The target was a bacterial hemerythrin-like domain-containing protein.

Target sequence: MPVERLLEELNRVVDISRQEPPPSSFLSLLETHEWLDEHFLLHQEALLAQDLLLALQILEKVEEGQREHIRVEEEILLPVYARAGQIPGGNPEFYINEHRKMLTILDGFKETLPRLIEKSPGERRREIIELFDQGYWFKRLLEHHDNREENILYPVLDGVTSEEEREELLEKCFPE

Starting minibinder sequence: SKTEELIARLEKGEEVSPVDVAEAGDELAAMSDPDAALAKARKLEKLVDKQYKDSPDPARYRLMKQHIGDVFFQLGPPQ

The two are predicted to dock like this:
């Protein structure tokens, strides 16, 4: 691909991220990202306190919330997003691949925690440190993914939907 | 290599573009030694952050970071 064409396509992505959002915007889904981030932090606080049952309970809520958010995006939003055609750095495969990695890492955390319950407090502390190292990588992946959604997915969805359609879609994204 | 040329430009404080970073990222993702690629990606990220993190136009900085992050999450985690 010629450099000048790649520059034009990437400048289009930059212009998308600069658009002023409409009154009912898919950017409201960032509220869900904030909820998930806060609850992952609460999970880590429970780990630090060695309250492993609470840590597991919170992690299960984080995983459940993350799976539902991913389901909404893949089943409801990506089909609508396809109306925009090809978007460099924003093709559906980026979101899908990142979602799979996020869920795999969360599954690994859920497998590890029950094993810690059976260990001595000293062994738990050492393994909790390793979980925080893995948690760092997970939070970096979340930030990378959430930025792609904030800068590309949600603004593009705003641009390819009417106000009425967008309101109806967002109601499906925030079920009771 | 395109990555090493880009790093040298950034070390001199020269202006670079998201296209330059995207091309370097593609080169890094194709390297046969992923640990070496990740080391170069970390160096590139530090240089981009140093020069562009406080840019008055953050959208280009964020796009550069996206290209570098794609390398990390395609090849990582590091050993």
């Amino acid at each position: 691909m010629p450099v000048e064409r790649l520059l034009e396509e990437l400048n289009r992505v930059v212009d998308i991220s600069r658009q002023e959002p409409p009154p009912s915007s898919f950017l409201s889904l960032l509220e869900t990202h904030e909820w998930l981030d806060e609850h992952f932090l609460l999970h880590q606080e429970a780990l630090l306190a060695q309250d492993l049952l609470l840590a597991l309970q919170i992690l299960e809520k984080v995983e459940e919330g993350q799976r539902e958010h991913i389901r909404v995006e893949e089943e409801i939003l990506l089909p609508v997003y396809a109306r925009a055609g090809q978007i460099p750095g924003g093709n559906p495969e980026f979101y899908i691949n990142e979602h799979r990695k996020m869920l795999t890492i969360l599954d690994g955390f859920k497998e590890t925690l029950p094993r810690l319950i059976e260990k001595s407090p000293g062994e738990r502390r050492r393994e909790i440190i390793e979980l925080f190292d893995q948690g760092y990588w997970f939070k970096r992946l979340l930030e990378h993914h959430d930025n792609r959604e904030e800068n590309i997915l949600y603004p593009v969805l705003d641009g390819v939907t009417s106000e009425e359609e967008r309101e109806e879609l967002l109601e499906k994204c925030f079920p009771e | 290599s395109k990555t090493e040329e880009l790093i040298a430009r950034l070390e001199k404080g020269e202006e670079v573009s998201p296209v330059d970073v995207a091309e370097a990222g593609d080169e890094l993702a194709a390297m046969s030694d992923p640990d070496a690629a990740l080391a170069k990606a970390r160096k590139l990220e530090k240089l981009v952050d140093k020069q562009y993190k406080d840019s008055p136009d953050p959208a280009r900085y964020r796009l550069m970071k996206q290209h570098i992050g794609d390398v990390f999450f395609q090849l990582g985690p590091p050993q």

All structures and binding outcomes described here were computed, and none was measured experimentally.

## Mutant 1: P78M

The binder's loop residue P78 had no steady target contact. Its replacement by methionine was predicted to bind worse than the starting design, which remained the template, the best design so far. M78 packed on target W137, while binder Q66 exchanged a hydrogen bond to the target G89 backbone for one to target H144. These changes did not clearly explain the loss.

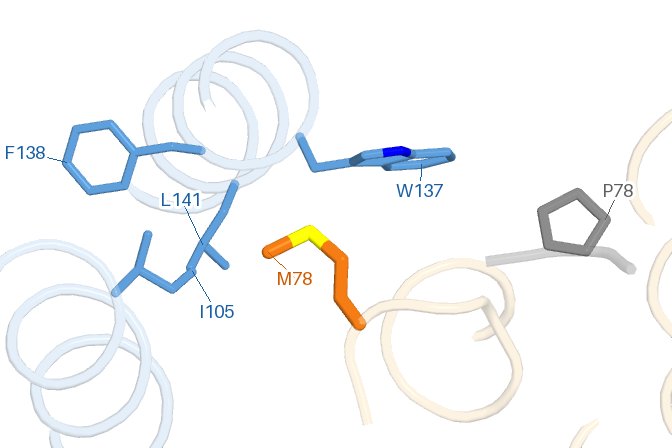
P78M near target I105, W137, F138 and L141, with the old binder overlaid on the new pose (old side chain gray, new orange, target residues blue). Only one of the repeated predictions is pictured each time, with dashes for its possible hydrogen bonds; the discussion ignores those that don't recur across predictions.

## Mutant 2: F73H

In binder helix 4, F73 lay against target W137, R140, L141 and H144, and its backbone hydrogen-bonded to target K101. Predicted binding was far weaker with histidine. The mutant could not be placed reliably, but a smaller, polar ring probably suited this largely hydrophobic patch poorly.

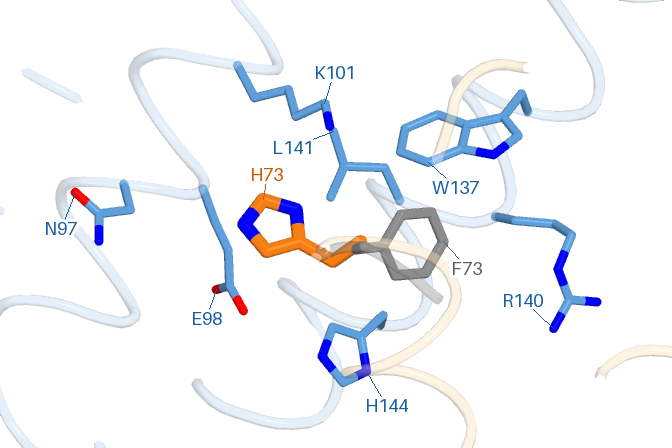
F73H with target K101, W137, R140, L141 and H144.

## Mutant 3: G76Q

The binder's loop residue G76 only grazed target W137. Glutamine was strongly disfavored by the calculation. It made no better contact, and the binder shifted, losing the F73 backbone bond to target K101 and P77 packing on target W137, despite new packing elsewhere. The loop may have needed glycine's flexibility or small size.

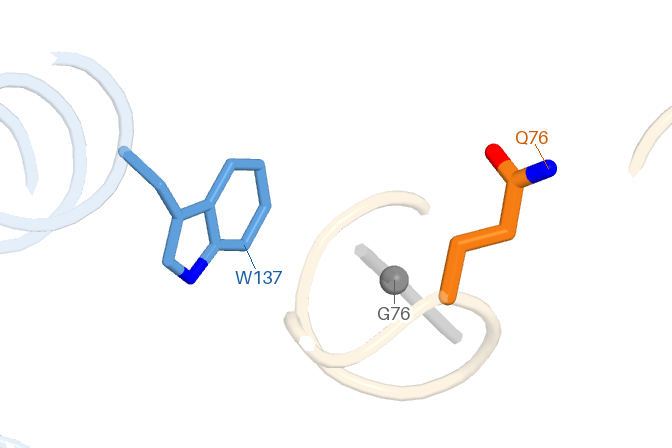
G76Q beside target W137.

## Mutant 4: L63F

L63, in binder helix 4, packed on target V13 and V14. Phenylalanine gave a predicted gain, and this mutant became the template. F63 rested on target E9 and L10, while binder P18 and A22 gained packing on target L10 and L6, respectively, and binder D26 bonded to the target M1 backbone. The larger ring may have seated the binder better in this pose.

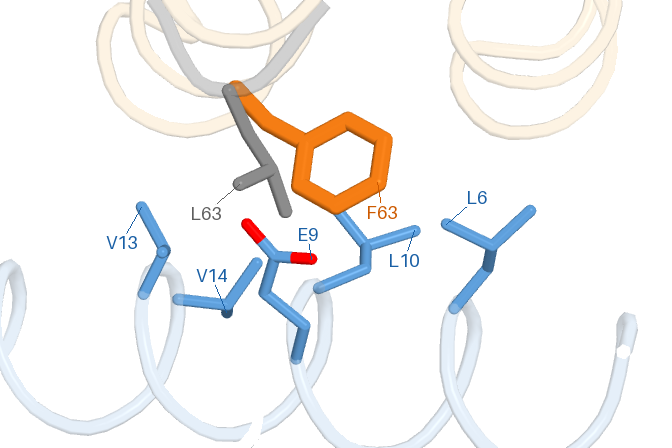
L63F with target L6, E9, L10, V13 and V14.

## Mutant 5: H67F

H67, also in binder helix 4, packed against target E9 and hydrogen-bonded to it. The phenylalanine mutant was predicted to bind more weakly and was dropped. F67 packed on target L10, but the bond to E9 disappeared, as did a salt bridge from binder E45 to target R140. The added hydrophobic contact apparently did not compensate.

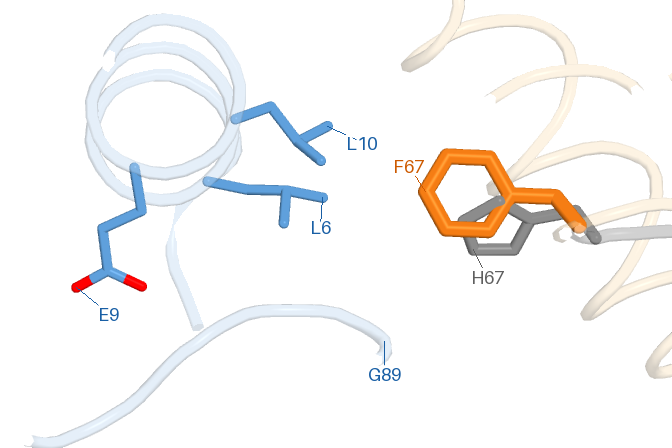
H67F with target L6, E9, L10 and G89.

## Mutant 6: F63I

Isoleucine replaced the template's F63, which lay on target E9 and L10. A large predicted loss followed. I63 touched target V13 instead, and the contacts recently gained by binder P18, A22 and D26 vanished. A short, β-branched side chain probably lacked the ring's reach and sat less comfortably in a helix.

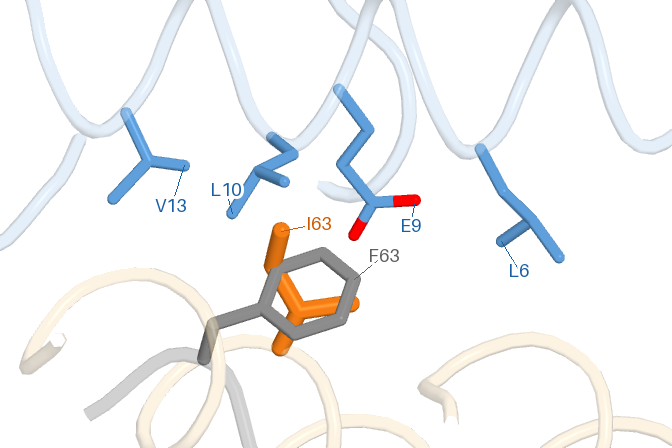
F63I with target L6, E9, L10 and V13.

## Mutant 7: A22R/H67R/G69S

In the template, A22 of helix 2 packed on target L6, while in helix 4, H67 bonded to target E9 and G69 brushed target H144. The triple mutant was predicted to bind far worse. S69 gained a hydrogen bond to H144, but R22 scarcely reached the target and R67 had no steady partner there. Two long, charged side chains may have spoiled close contacts, although no replacement was tested alone.

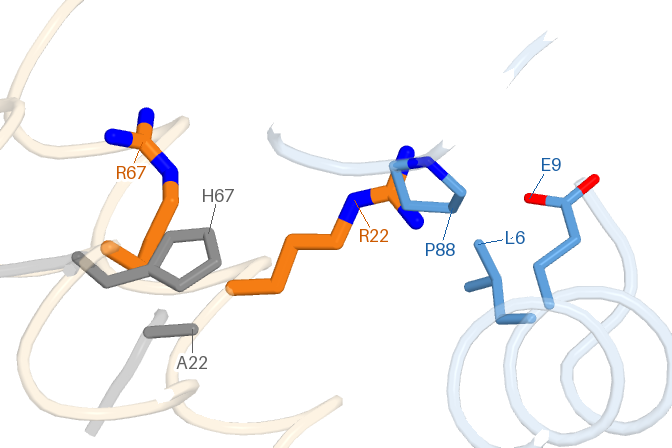
A22R and H67R with target L6, E9 and P88.

## Mutant 8: Q51K

Q51, in binder helix 3, made no lasting contact with the target. Lysine was favored by the calculation and entered the template. K51 likewise lacked a target partner, so the contacts left this gain unexplained.

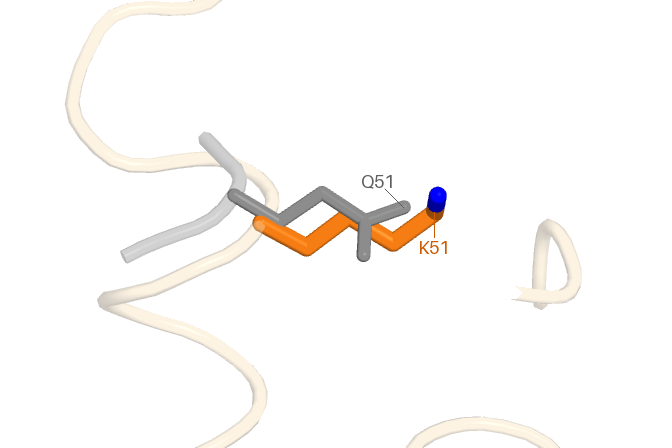
Q51K, with no target residue near enough to be drawn.

## Mutant 9: Q66M

From binder helix 4, Q66 packed on target H144 and R148 and hydrogen-bonded to both backbones and to the H144 side chain. With methionine, predicted binding was much weaker, and the template was kept. M66 packed on target R148 and I152 but made none of those bonds, suggesting that the polar amide mattered more than bulk.

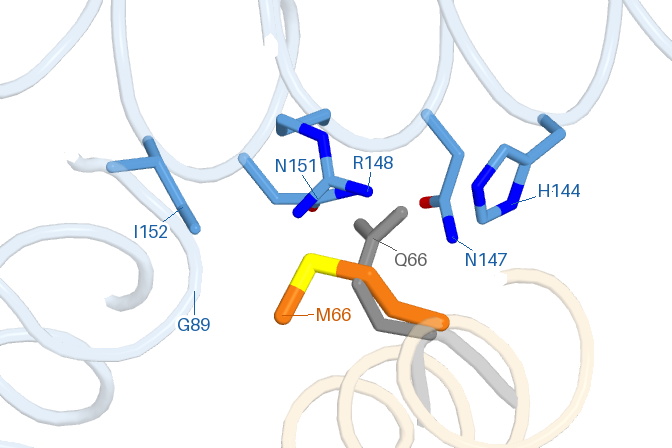
Q66M with target H144, N147, R148, N151 and I152.

## Mutant 10: L44I/A59E/P77I

Binder L44, in helix 3, had no steady target contact; A59, in helix 4, packed on target V13 and V14; and the binder's loop residue P77 lay on target W137. The combination was predicted to bind more tightly and became the template.

I44 still had no target partner, while E59 and I77 only skimmed target R18 and W137, respectively. The binder shifted, however. Its helix 2 gave up some packing on target L6 and L10, bringing binder A22 and E23 onto target P88 and binder D26 into a hydrogen bond with the target G89 backbone. This new seating may explain the gain, which could not be assigned to any one replacement.

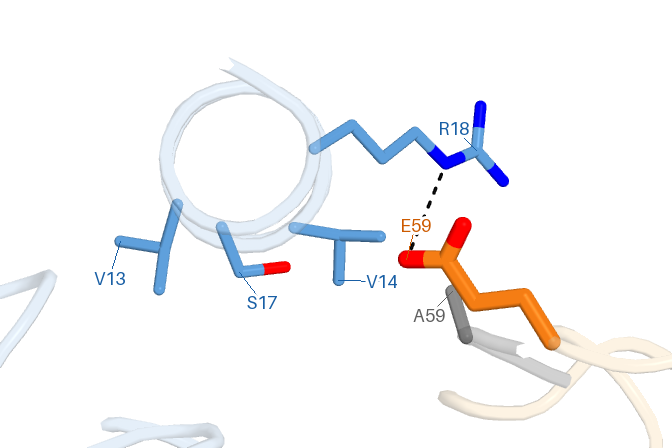
A59E with target V13, V14, S17 and R18.

## Mutant 11: H67F

In the shifted template, H67 packed on target G89. Phenylalanine left predicted binding about the same and was not adopted. F67 kept that contact and added target I152. Unlike in mutant 5, there was no hydrogen bond to target E9 to lose, which probably accounted for the tolerance.

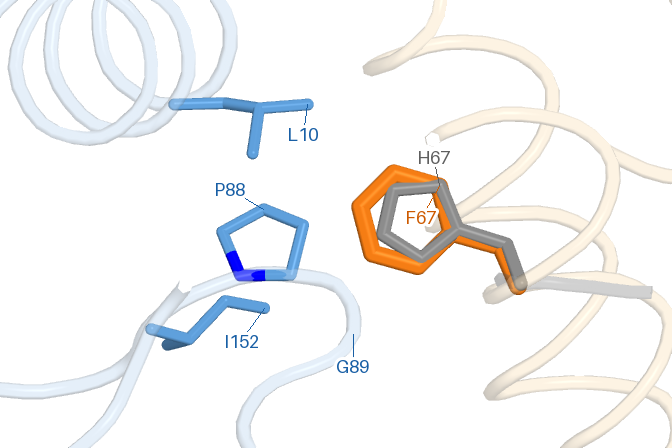
H67F with target L10, P88, G89 and I152.

## Mutant 12: D70S

D70, in binder helix 4, formed a salt bridge with target R148, hydrogen-bonded to target H144 and packed on target F94, while lying near the like-charged target E98. Serine was disfavored by the calculation. S70 made only a hydrogen bond to R148, so aspartate's network appeared to outweigh any repulsion from E98.

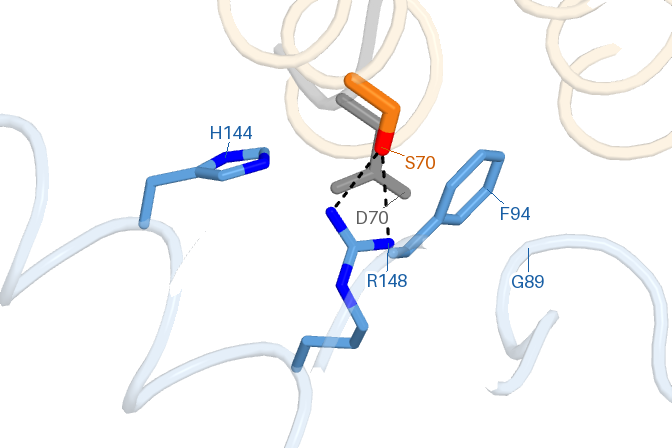
D70S with target G89, F94, H144 and R148.

## Mutant 13: D54N/F63L/F73Y

The binder's loop residue D54 had no steady target contact, its F63 now packed on target N151, and its F73 lay on target R140, L141 and H144. The three replacements together hardly changed predicted binding, and the template stood. N54 stayed free of the target, and L63 and Y73 reproduced their predecessors' contacts. Tyrosine presumably preserved packing that histidine could not, and position 63 may no longer have needed a ring, although offsetting effects could not be excluded.

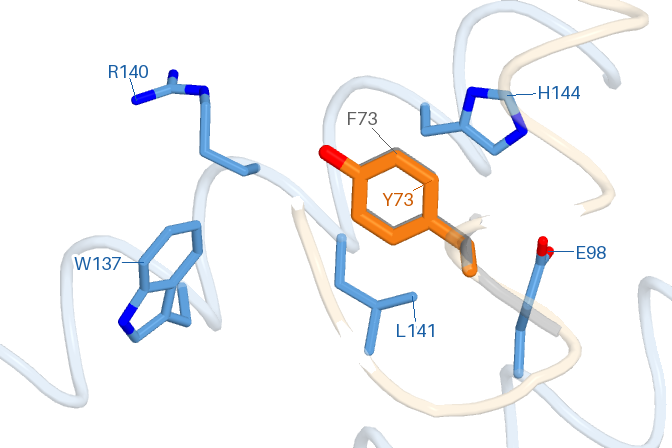
F73Y with target E98, W137, R140, L141 and H144.

## Mutant 14: A29V

A29, in binder helix 2, rested on target F94. Valine brought neither a clear predicted gain nor a loss and was not retained. It touched the same ring, and its extra bulk apparently added little.

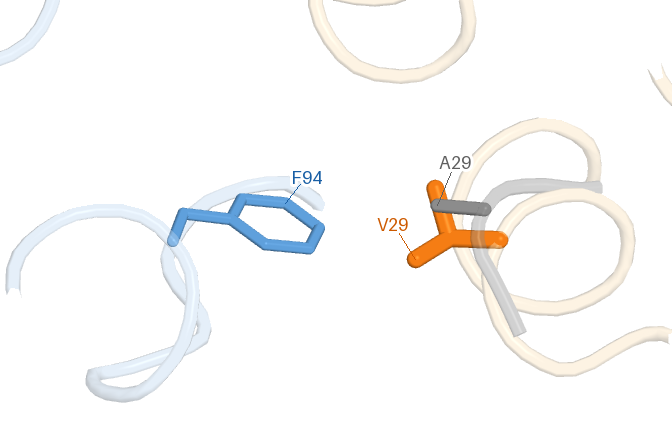
A29V beside target F94.

## Mutant 15: P18A

P18, in binder helix 2, had lost its target contact when the pose shifted. The alanine mutant was predicted to bind about as well as the template, which was kept. A18 also made no steady contact, consistent with a position outside the interface.

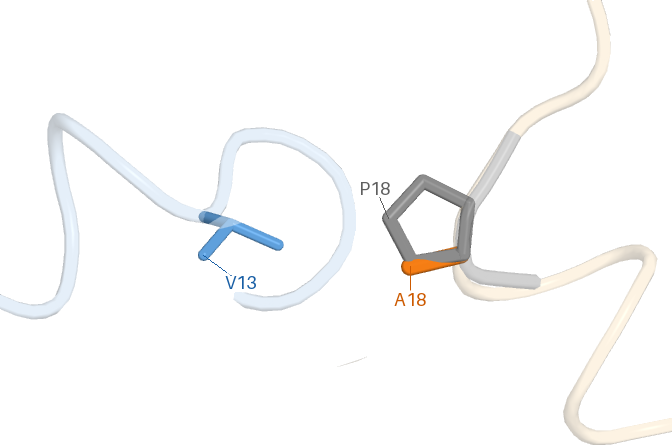
P18A near target V13.

## What the predictions favored

The best design was mutant 10, which carried L44I/Q51K/A59E/L63F/P77I relative to the start. It was predicted to bind far better than the starting design, with a confidently modelled interface.

Final sequence: SKTEELIARLEKGEEVSPVDVAEAGDELAAMSDPDAALAKARKIEKLVDKKYKDSPDPERYRFMKQHIGDVFFQLGIPQ

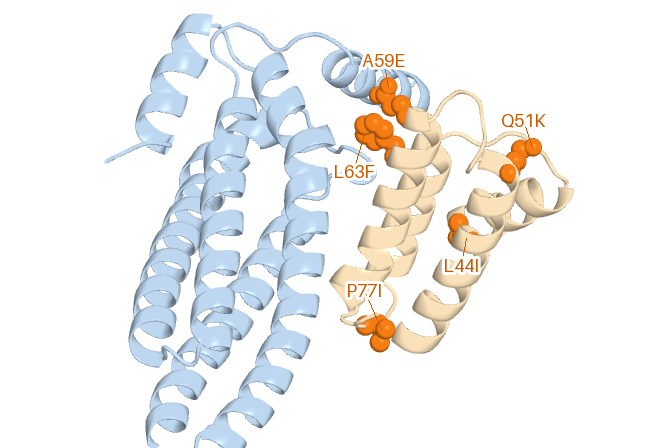
The final complex, with the target pale blue, the binder pale orange and side chains differing from the start as orange spheres.

Binder helix 4 carried most of the modelled interface. The predictions favored a six-membered aromatic ring at binder position 73 against target R140, L141 and H144, aspartate at 70 to pair with target R148, and a hydrogen-bonding glutamine at 66. In the final pose, binder Q66 and R62 bonded to target N151, and binder Q74 to target F94, N97, E98 and K101, although positions 62 and 74 were never varied. Binder helix 2 added contacts with target L7, L10, P88, G89 and F94.

Phenylalanine at binder position 63 and histidine at 67 were favored in the earlier pose but seemed less critical after the shift. The predictions argued against histidine at binder position 73, against removing the amide at 66 or the carboxylate at 70, and against placing glutamine at 76 or methionine at 78 in the binder's terminal loop.